# Nanobody variants against a DUF3892 domain-containing protein

The target was a DUF3892 domain-containing protein from Bacillota.

Target sequence (possibly one domain of the protein): MKIVKVKKDNYGDIKQVMFDNGQVASVDKAIRMAAKSEINGVNVGRARNGRQTLRSNPDGQSKNNLMNLPTFE

Starting nanobody, numbered sequentially rather than by an antibody scheme: QVKLQQSGGGLVQPGGSLRLSCAASESLSRDYLMGWYRQAPGNQRELVATISGDGTTYYADSVKGRFTISRDNAKNTVYLQMNNLEPGDTAVYYCNLLEFKPGIDVDEYWGQGTQVTVSS

Predicted starting complex, target first:
Amino acid sequence: MKIVKVKKDNYGDIKQVMFDNGQVASVDKAIRMAAKSEINGVNVGRARNGRQTLRSNPDGQSKNNLMNLPTFE
Amino acid sequence: QVKLQQSGGGLVQPGGSLRLSCAASESLSRDYLMGWYRQAPGNQRELVATISGDGTTYYADSVKGRFTISRDNAKNTVYLQMNNLEPGDTAVYYCNLLEFKPGIDVDEYWGQGTQVTVSS
């Protein structure tokens, strides 16, 4: 599966993701899926506070970075 | 460039029904995602429903069981059947298309918007 849109909170943090089949998941579920290698182009990272995060794999194309994806509110 | 032409909408009483249409100006490959978003005054645009090229659907919780998204591939058209409308469904409804091209390229298109008003 591939992430195509995101929903962000007021601080710009990703809270939900939309996949290319239109299904929507929480960022926590997406992290669990990424840990199982079920999502193309992403991996699990860690924030400075130790919290797991969803991270884009390096692919050289900035438009595919999670932070550059369109939002779906 | 794909253009999205919306039709339908209007004024309806609570409990009523409307059908929205969104026609793409070009034939779509099987690798796309179409759907509707809505925006009420003072709110952010929110997802309503989507349908993928393989026919997979998604509905926001607020519309499940009341709204049905469908498509007619011969007409390059997606429909939103809205039943049991409530005043909270009042918004401008926007059609959206994501077209997935070879590689990792994604093009996004929006329709012009259609007003739906549910008066109580």

None of these binders was made or assayed; all structures and binding effects were computed.

## 1. V106P

V106P, in the binder's CDR3, was predicted to impair binding. V106 had only grazed target K2, and the model could not place the variant reliably. So faint a contact explained little, though proline may have restricted the loop's backbone unfavorably. The starting design remained the baseline.

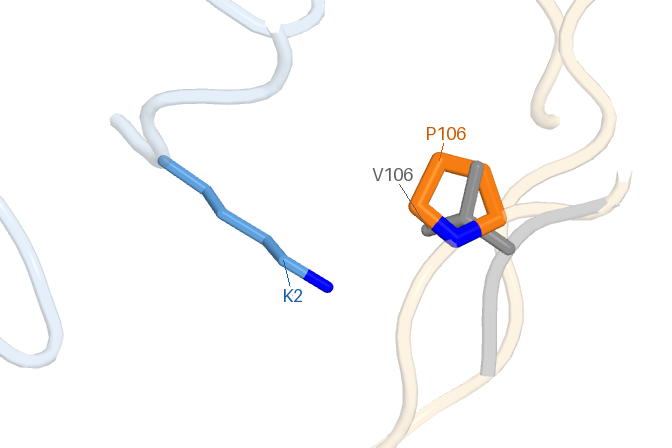
V106P near target K2, overlaid on the baseline pose, with the old side chain gray, the new one orange and target residues blue. The close-ups each come from a single predicted structure, whose polar contacts are dashed; the text follows the consensus of the predictions, so the two can differ.

## 2. Y58W and L98F

Pairing Y58W in CDR2 with L98F in CDR3 made the nanobody less likely to bind, by the model. Y58 had rested against target G22, Q23 and V24, and L98 against target V4 and K5. No dependable complex emerged for the variant. Both mutations added bulk and could have crowded the interface, but their effects could not be separated.

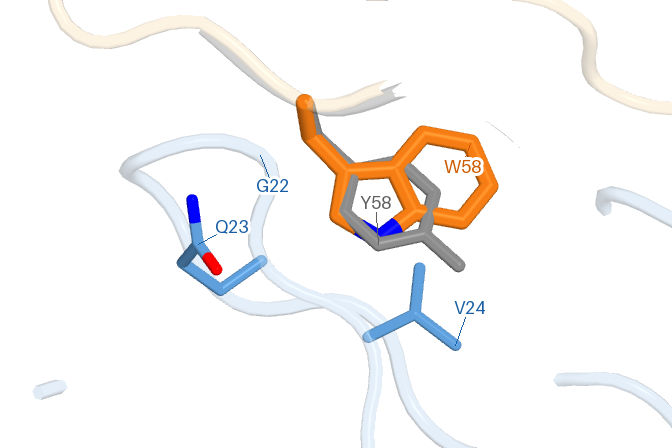
Y58W on the baseline pose, with target G22, Q23 and V24.

## 3. L98R

The predicted effect of L98R in CDR3 was negative. Leucine had offered a nonpolar surface to target V4 and K5, whereas the arginine variant's position was uncertain. A long, positively charged side chain was probably a poor match for a valine and a like-charged lysine.

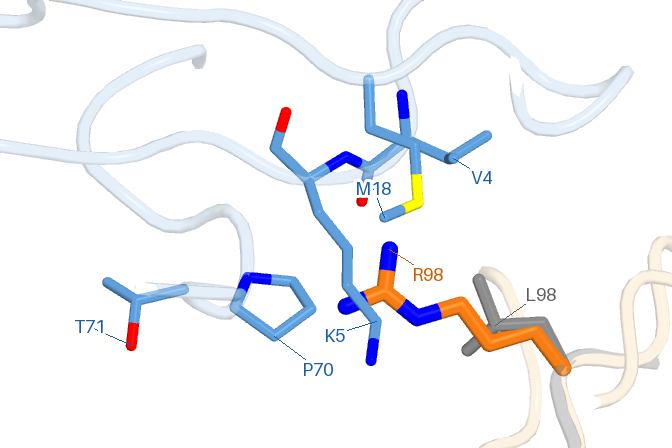
L98R on the baseline pose, among target V4, K5, M18, P70 and T71.

## 4. N96Y

N96Y, at the base of CDR3, was predicted to be harmful. The small amide of N96 had formed a hydrogen bond with target K5. The model found no convincing arrangement with tyrosine, whose much larger ring may have broken that bond or crowded the lysine.

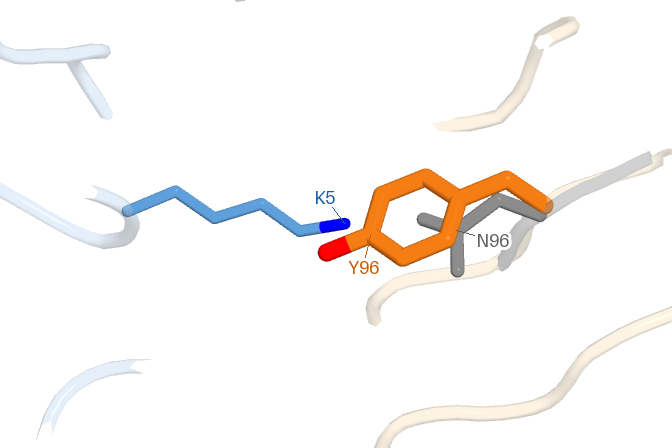
N96Y beside target K5, overlaid on the baseline pose.

## 5. D105I

D105I, in CDR3, was predicted to improve binding. Aspartate had formed a salt bridge with target K63; isoleucine instead lay against target K63 and N64. Nearby, binder K101 and G103 gained backbone hydrogen bonds to target K2, and binder I104 reached target N65. Binder Y37 and L47 lost contact with target F72, as did binder S52 with target N21.

An exposed salt bridge often contributes little because water competes for both charges, so trading it for a better-seated loop may have accounted for the gain. D105I was carried into the new baseline.

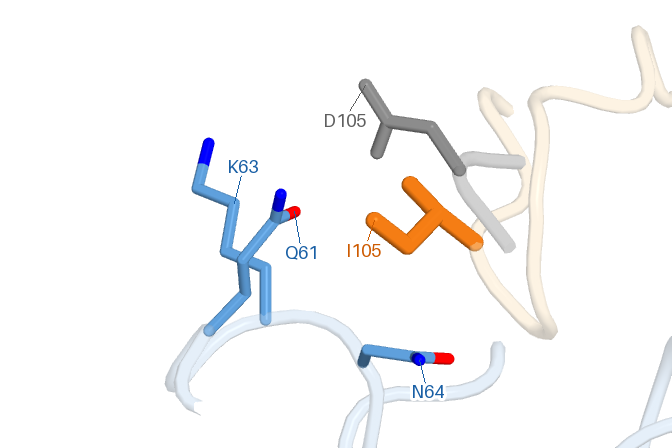
D105I with target Q61, K63 and N64, the previous binder overlaid on the new pose.

## 6. N96Y and I104V

With N96Y and I104V together in CDR3, the predicted effect was strongly negative. In this baseline, N96 only brushed target K5, while I104 contacted target N64, N65 and L66 and made a backbone hydrogen bond to N64. The variant could not be positioned with confidence. N96Y had already been unfavorable in the starting design, so the cost of shortening I104 remained unknown.

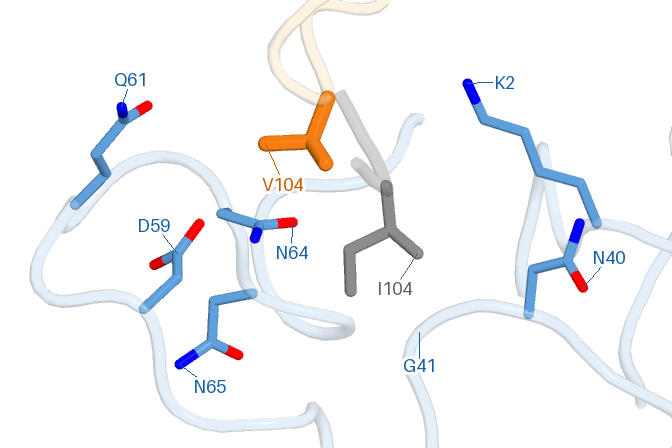
I104V on the baseline pose, with target residues including G41, N64 and N65.

## 7. L98I

By the model, the CDR3 mutation L98I left the binder less likely to bind. Leucine had sat against target V4 and K5, and the isoleucine's contacts were too uncertain to read. Since the two residues share size and nonpolar character, the result suggested that shape mattered: isoleucine branches closer to the backbone.

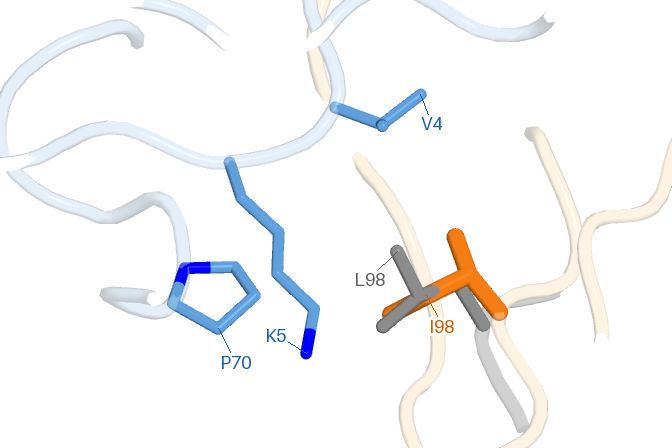
L98I with target V4, K5 and P70.

## 8. S52Q

S52Q, in CDR2, was predicted to impair binding severely. Serine had made only glancing contact with target D20 and N21, and the variant had no trustworthy placement. Those light contacts did not explain so large an effect, although there may have been too little room for glutamine.

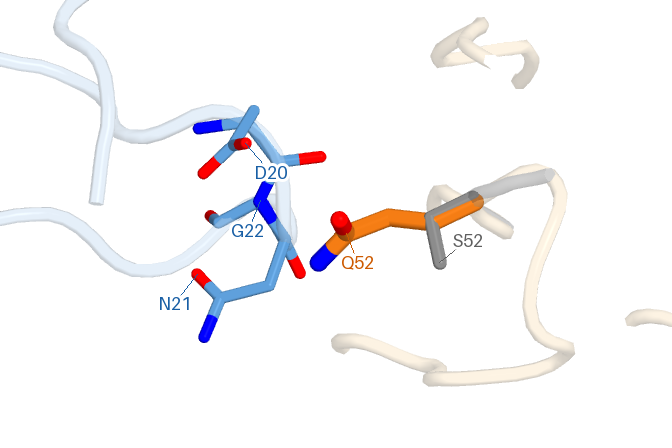
S52Q on the baseline pose, next to target D20, N21 and G22.

## 9. I104L

I104L, in CDR3, was predicted to be harmless but brought no advantage. Leucine kept the backbone hydrogen bond to target N64 and the contacts with N64 and the helix residue L66, giving up the one with N65. An equally large aliphatic side chain apparently served this patch about as well. The baseline retained I104.

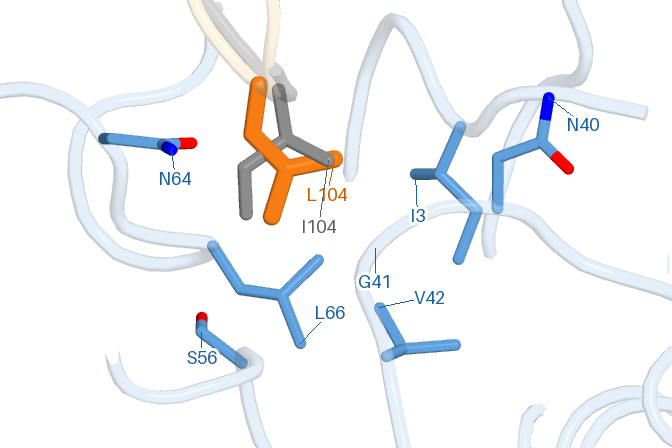
I104L among target residues including G41, S56, N64 and L66.

## 10. I104S

For I104S, at the same CDR3 position, the predicted effect was negative. Isoleucine had covered target N64, N65 and L66; with serine, the model did not settle on a reliable complex. Set beside the tolerated leucine, this suggested a need for nonpolar bulk that a small hydroxyl-bearing side chain could not supply.

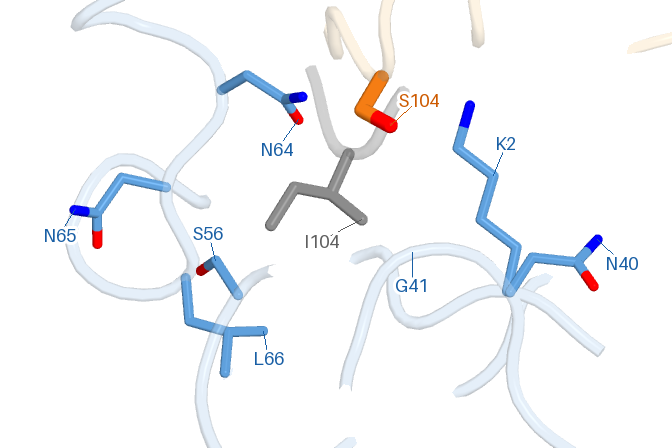
I104S on the baseline pose, with target residues including N64, N65 and L66.

## 11. F100M and E108D

The CDR3 pair F100M and E108D made the nanobody much less likely to bind, by the model. F100 had leaned on target V4 and D20, while E108 had formed a salt bridge with target K5 and touched P70. The new contacts could not be established. Aspartate kept the charge but may have been too short to reach the lysine, and methionine replaced a rigid ring with a flexible chain. Either could have contributed.

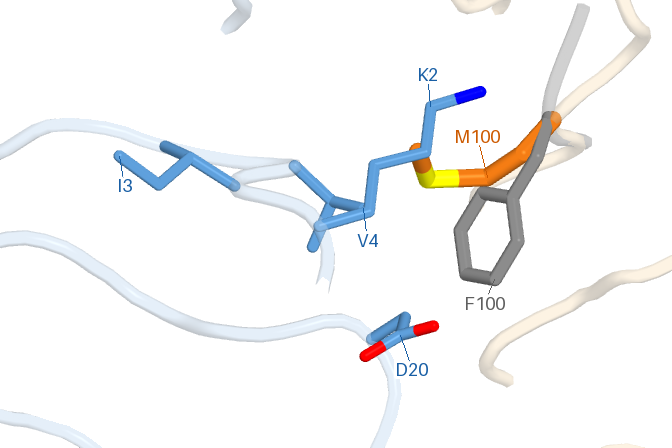
F100M on the baseline pose, with target K2, I3, V4 and D20.

## 12. F100I

F100I, in CDR3, was predicted to be helpful. Isoleucine preserved the contacts with target V4 and D20 and added one with target K2, although binder I104 no longer lay against target N65. The aromatic ring thus appeared dispensable, and a compact branched side chain may have fitted better between the valine and the hydrocarbon part of the lysine. F100I joined D105I in the baseline.

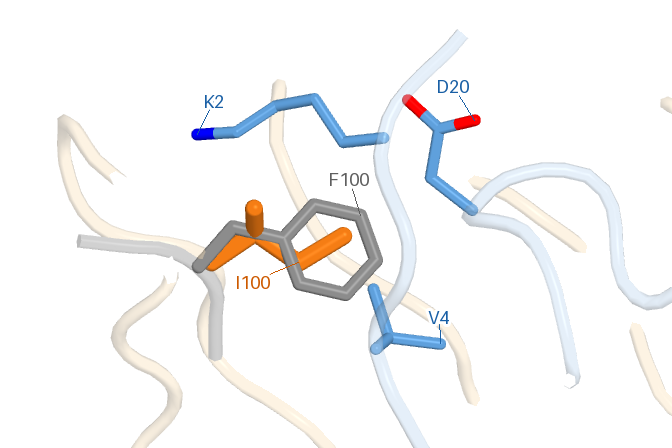
F100I with target K2, V4 and D20.

## 13. G103P

G103P, in CDR3, had a strongly negative predicted effect. Glycine had made a backbone hydrogen bond to target K2, and the variant's binding geometry was left in doubt. Proline lacks a backbone amide hydrogen and allows few backbone angles, so it may have disrupted that bond or the loop shape supporting it.

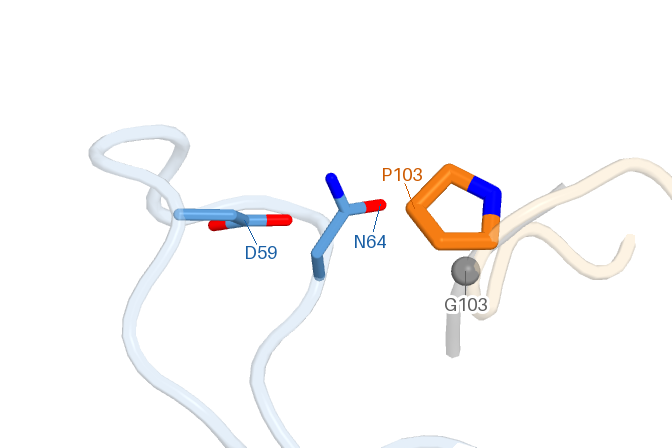
G103P with target D59 and N64.

## 14. L98V

The CDR3 mutation L98V was predicted to be very harmful. Where leucine had pressed against the target strand at V4 and K5, valine scarcely reached either residue. Contacts also disappeared between binder T56 and target N21, and between binder I104 and target L69. Together with the arginine and isoleucine results, this pointed to a need for leucine's particular reach, shape and nonpolar character.

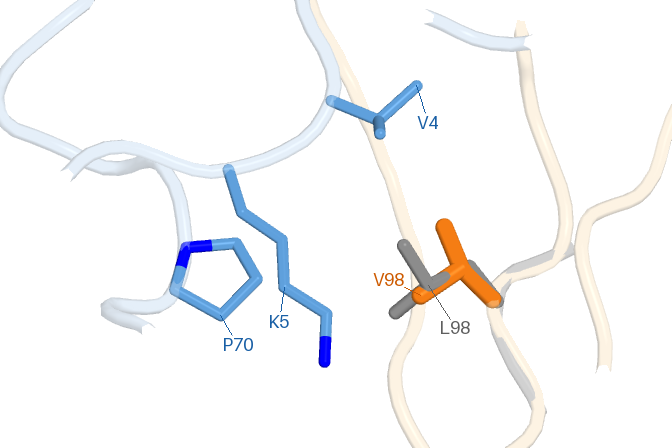
L98V with target V4, K5 and P70.

## 15. T56E

T56E, in CDR2, left predicted binding essentially unchanged. Glutamate contacted target N21 as threonine had, and its charge found no salt-bridge partner. Binder L33 gained a contact with target N21, while binder N96 lost its hydrogen bond to target K5, changes that may have offset each other. The mutation was not kept.

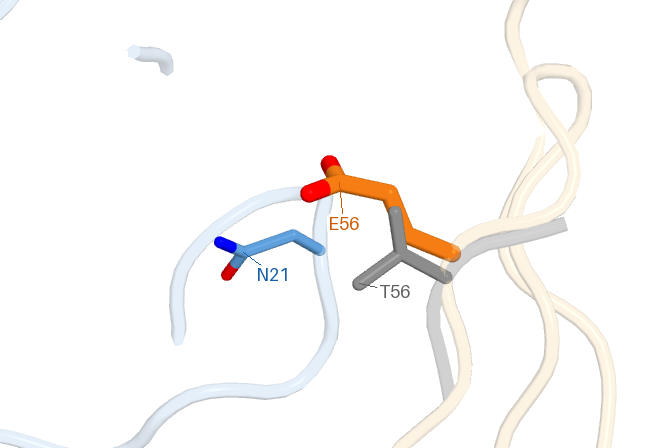
T56E beside target N21.

## 16. Y58W and N96P

Combining Y58W in CDR2 with N96P in CDR3 was predicted to impair binding greatly. In the baseline, Y58 lay over target G22 and Q23, and N96 was hydrogen-bonded to target K5. The variant yielded no credible pose. Proline removed the side-chain amide and may have distorted the base of CDR3, but tryptophan had also appeared in an earlier unfavorable pair, and neither was examined alone.

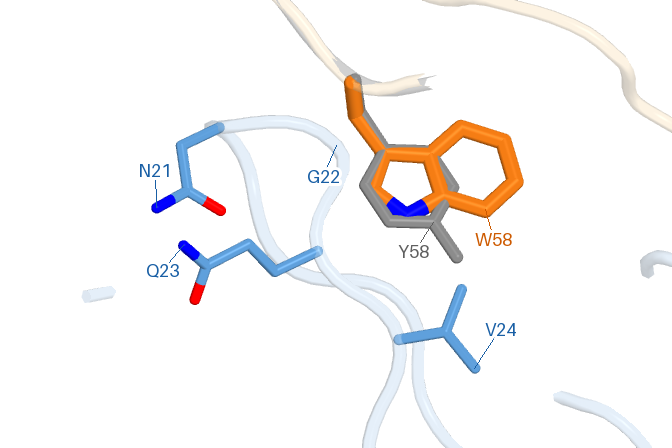
Y58W on the baseline pose, with target N21, G22, Q23 and V24.

## 17. Y58N and I105N

Combining Y58N in CDR2 with I105N in CDR3 made the nanobody more likely to bind, by the model. N58 kept tyrosine's contacts with target G22 and Q23 and added a hydrogen bond to the backbone of target N21. Whereas I105 had rested on target K63 and N64, N105 only skimmed those residues and L69. Binder I104 exchanged its backbone hydrogen bond to target N64 for a packing contact.

A short amide plausibly suited the exposed backbone of the target loop around N21, though the gain could not be assigned to either mutation. Both were carried forward alongside F100I.

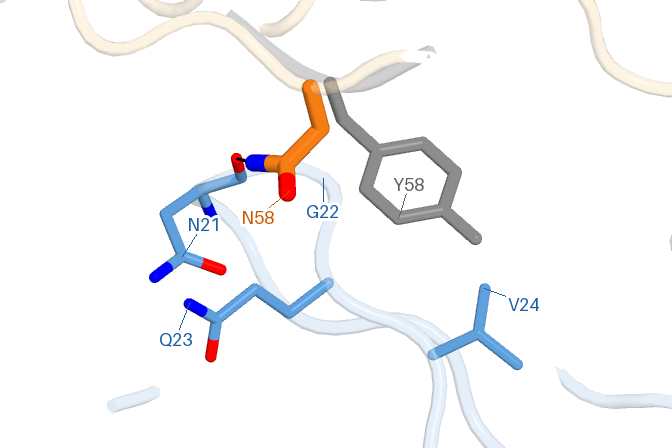
Y58N with target N21, G22, Q23 and V24.

## 18. G103P and N105I

G103P and N105I, both in CDR3, were together predicted to be very harmful. Proline lost glycine's backbone hydrogen bond to target K2 and made only faint contact with target Q61 and N64. Isoleucine settled against target K63, which asparagine had merely skimmed. Binder I100 and K101 also lost their interactions with target K2, and binder I104 lost contact with target G41.

Proline seemed the likelier cause, since it had been strongly unfavorable alone and I105 had belonged to earlier baselines. Neither mutation was kept.

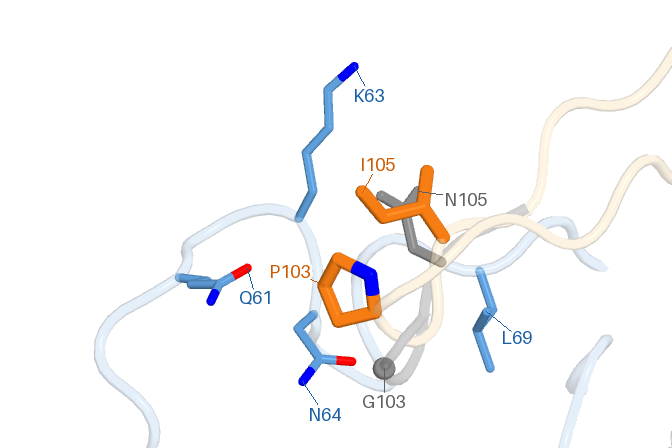
G103P and N105I with target Q61, K63, N64 and L69.

## 19. G103A

The predicted effect of G103A in CDR3 was neutral. Alanine gave up the backbone hydrogen bond to target K2 and lay against target N64, which binder I104 ceased to pack against. Neither glycine nor its hydrogen bond therefore seemed essential, and proline's penalty more probably arose from a wider disturbance of the loop. The baseline kept G103.

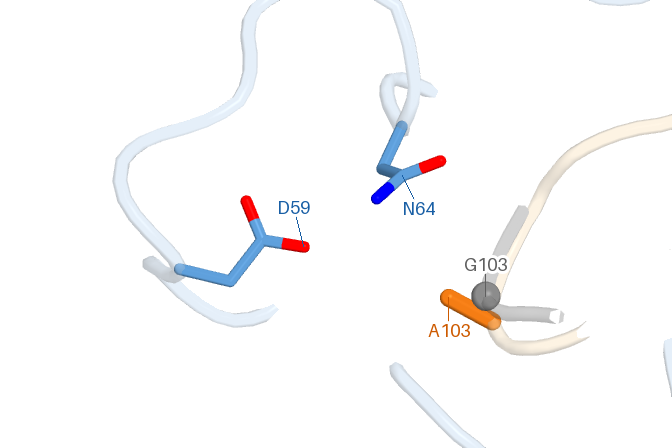
G103A with target D59 and N64.

## The final design

Variant 17 was the best overall, differing from the start by Y58N, F100I and D105N, the last reached by way of isoleucine. By the model, it was far more likely to bind than the starting nanobody, although its interface was predicted with only moderate confidence.

Final sequence: QVKLQQSGGGLVQPGGSLRLSCAASESLSRDYLMGWYRQAPGNQRELVATISGDGTTNYADSVKGRFTISRDNAKNTVYLQMNNLEPGDTAVYYCNLLEIKPGINVDEYWGQGTQVTVSS

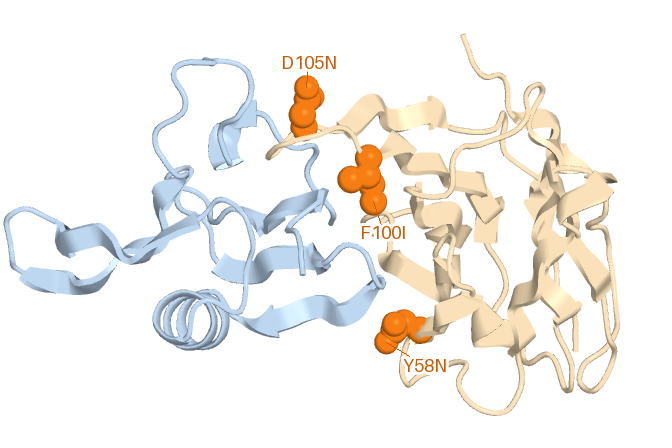
The final complex, with the target pale blue, the binder pale orange and the side chains changed by Y58N, F100I and D105N as orange spheres.

## What the predictions favored for this target

The predictions favored closely fitted aliphatic side chains around target V4, supplied by binder L98, I100 and V106. Leucine was preferred to every alternative tried at 98, and isoleucine to phenylalanine at 100. The neighboring target K5 was met by polar partners: hydrogen bonds from binder Y37 and N96, and a salt bridge from E108.

Elsewhere in CDR3, position 104 called for a sizeable nonpolar residue, isoleucine or leucine, facing the target surface around G41, S56, N64, L66 and L69. Binder K101 and G103 held target K2 through backbone hydrogen bonds, though alanine was tolerated at 103. Position 105 did not need its salt bridge to target K63.

Against target N21 to Q23, the favored design presented a small hydrogen-bonding amide at binder position 58, a change examined only together with I105N. Binder L33 and L47 added nonpolar contacts with target G22 and M18, respectively, and binder position 56 accepted threonine or glutamate.

The predictions argued against proline at binder positions 103 and 106, the larger glutamine at 52 or tyrosine at 96, a positive charge or beta-branching at 98, and serine at 104. Y58W, L98F, N96P, F100M, I104V and E108D appeared only in unfavorable pairs, so they warranted caution, but their individual effects remained unresolved.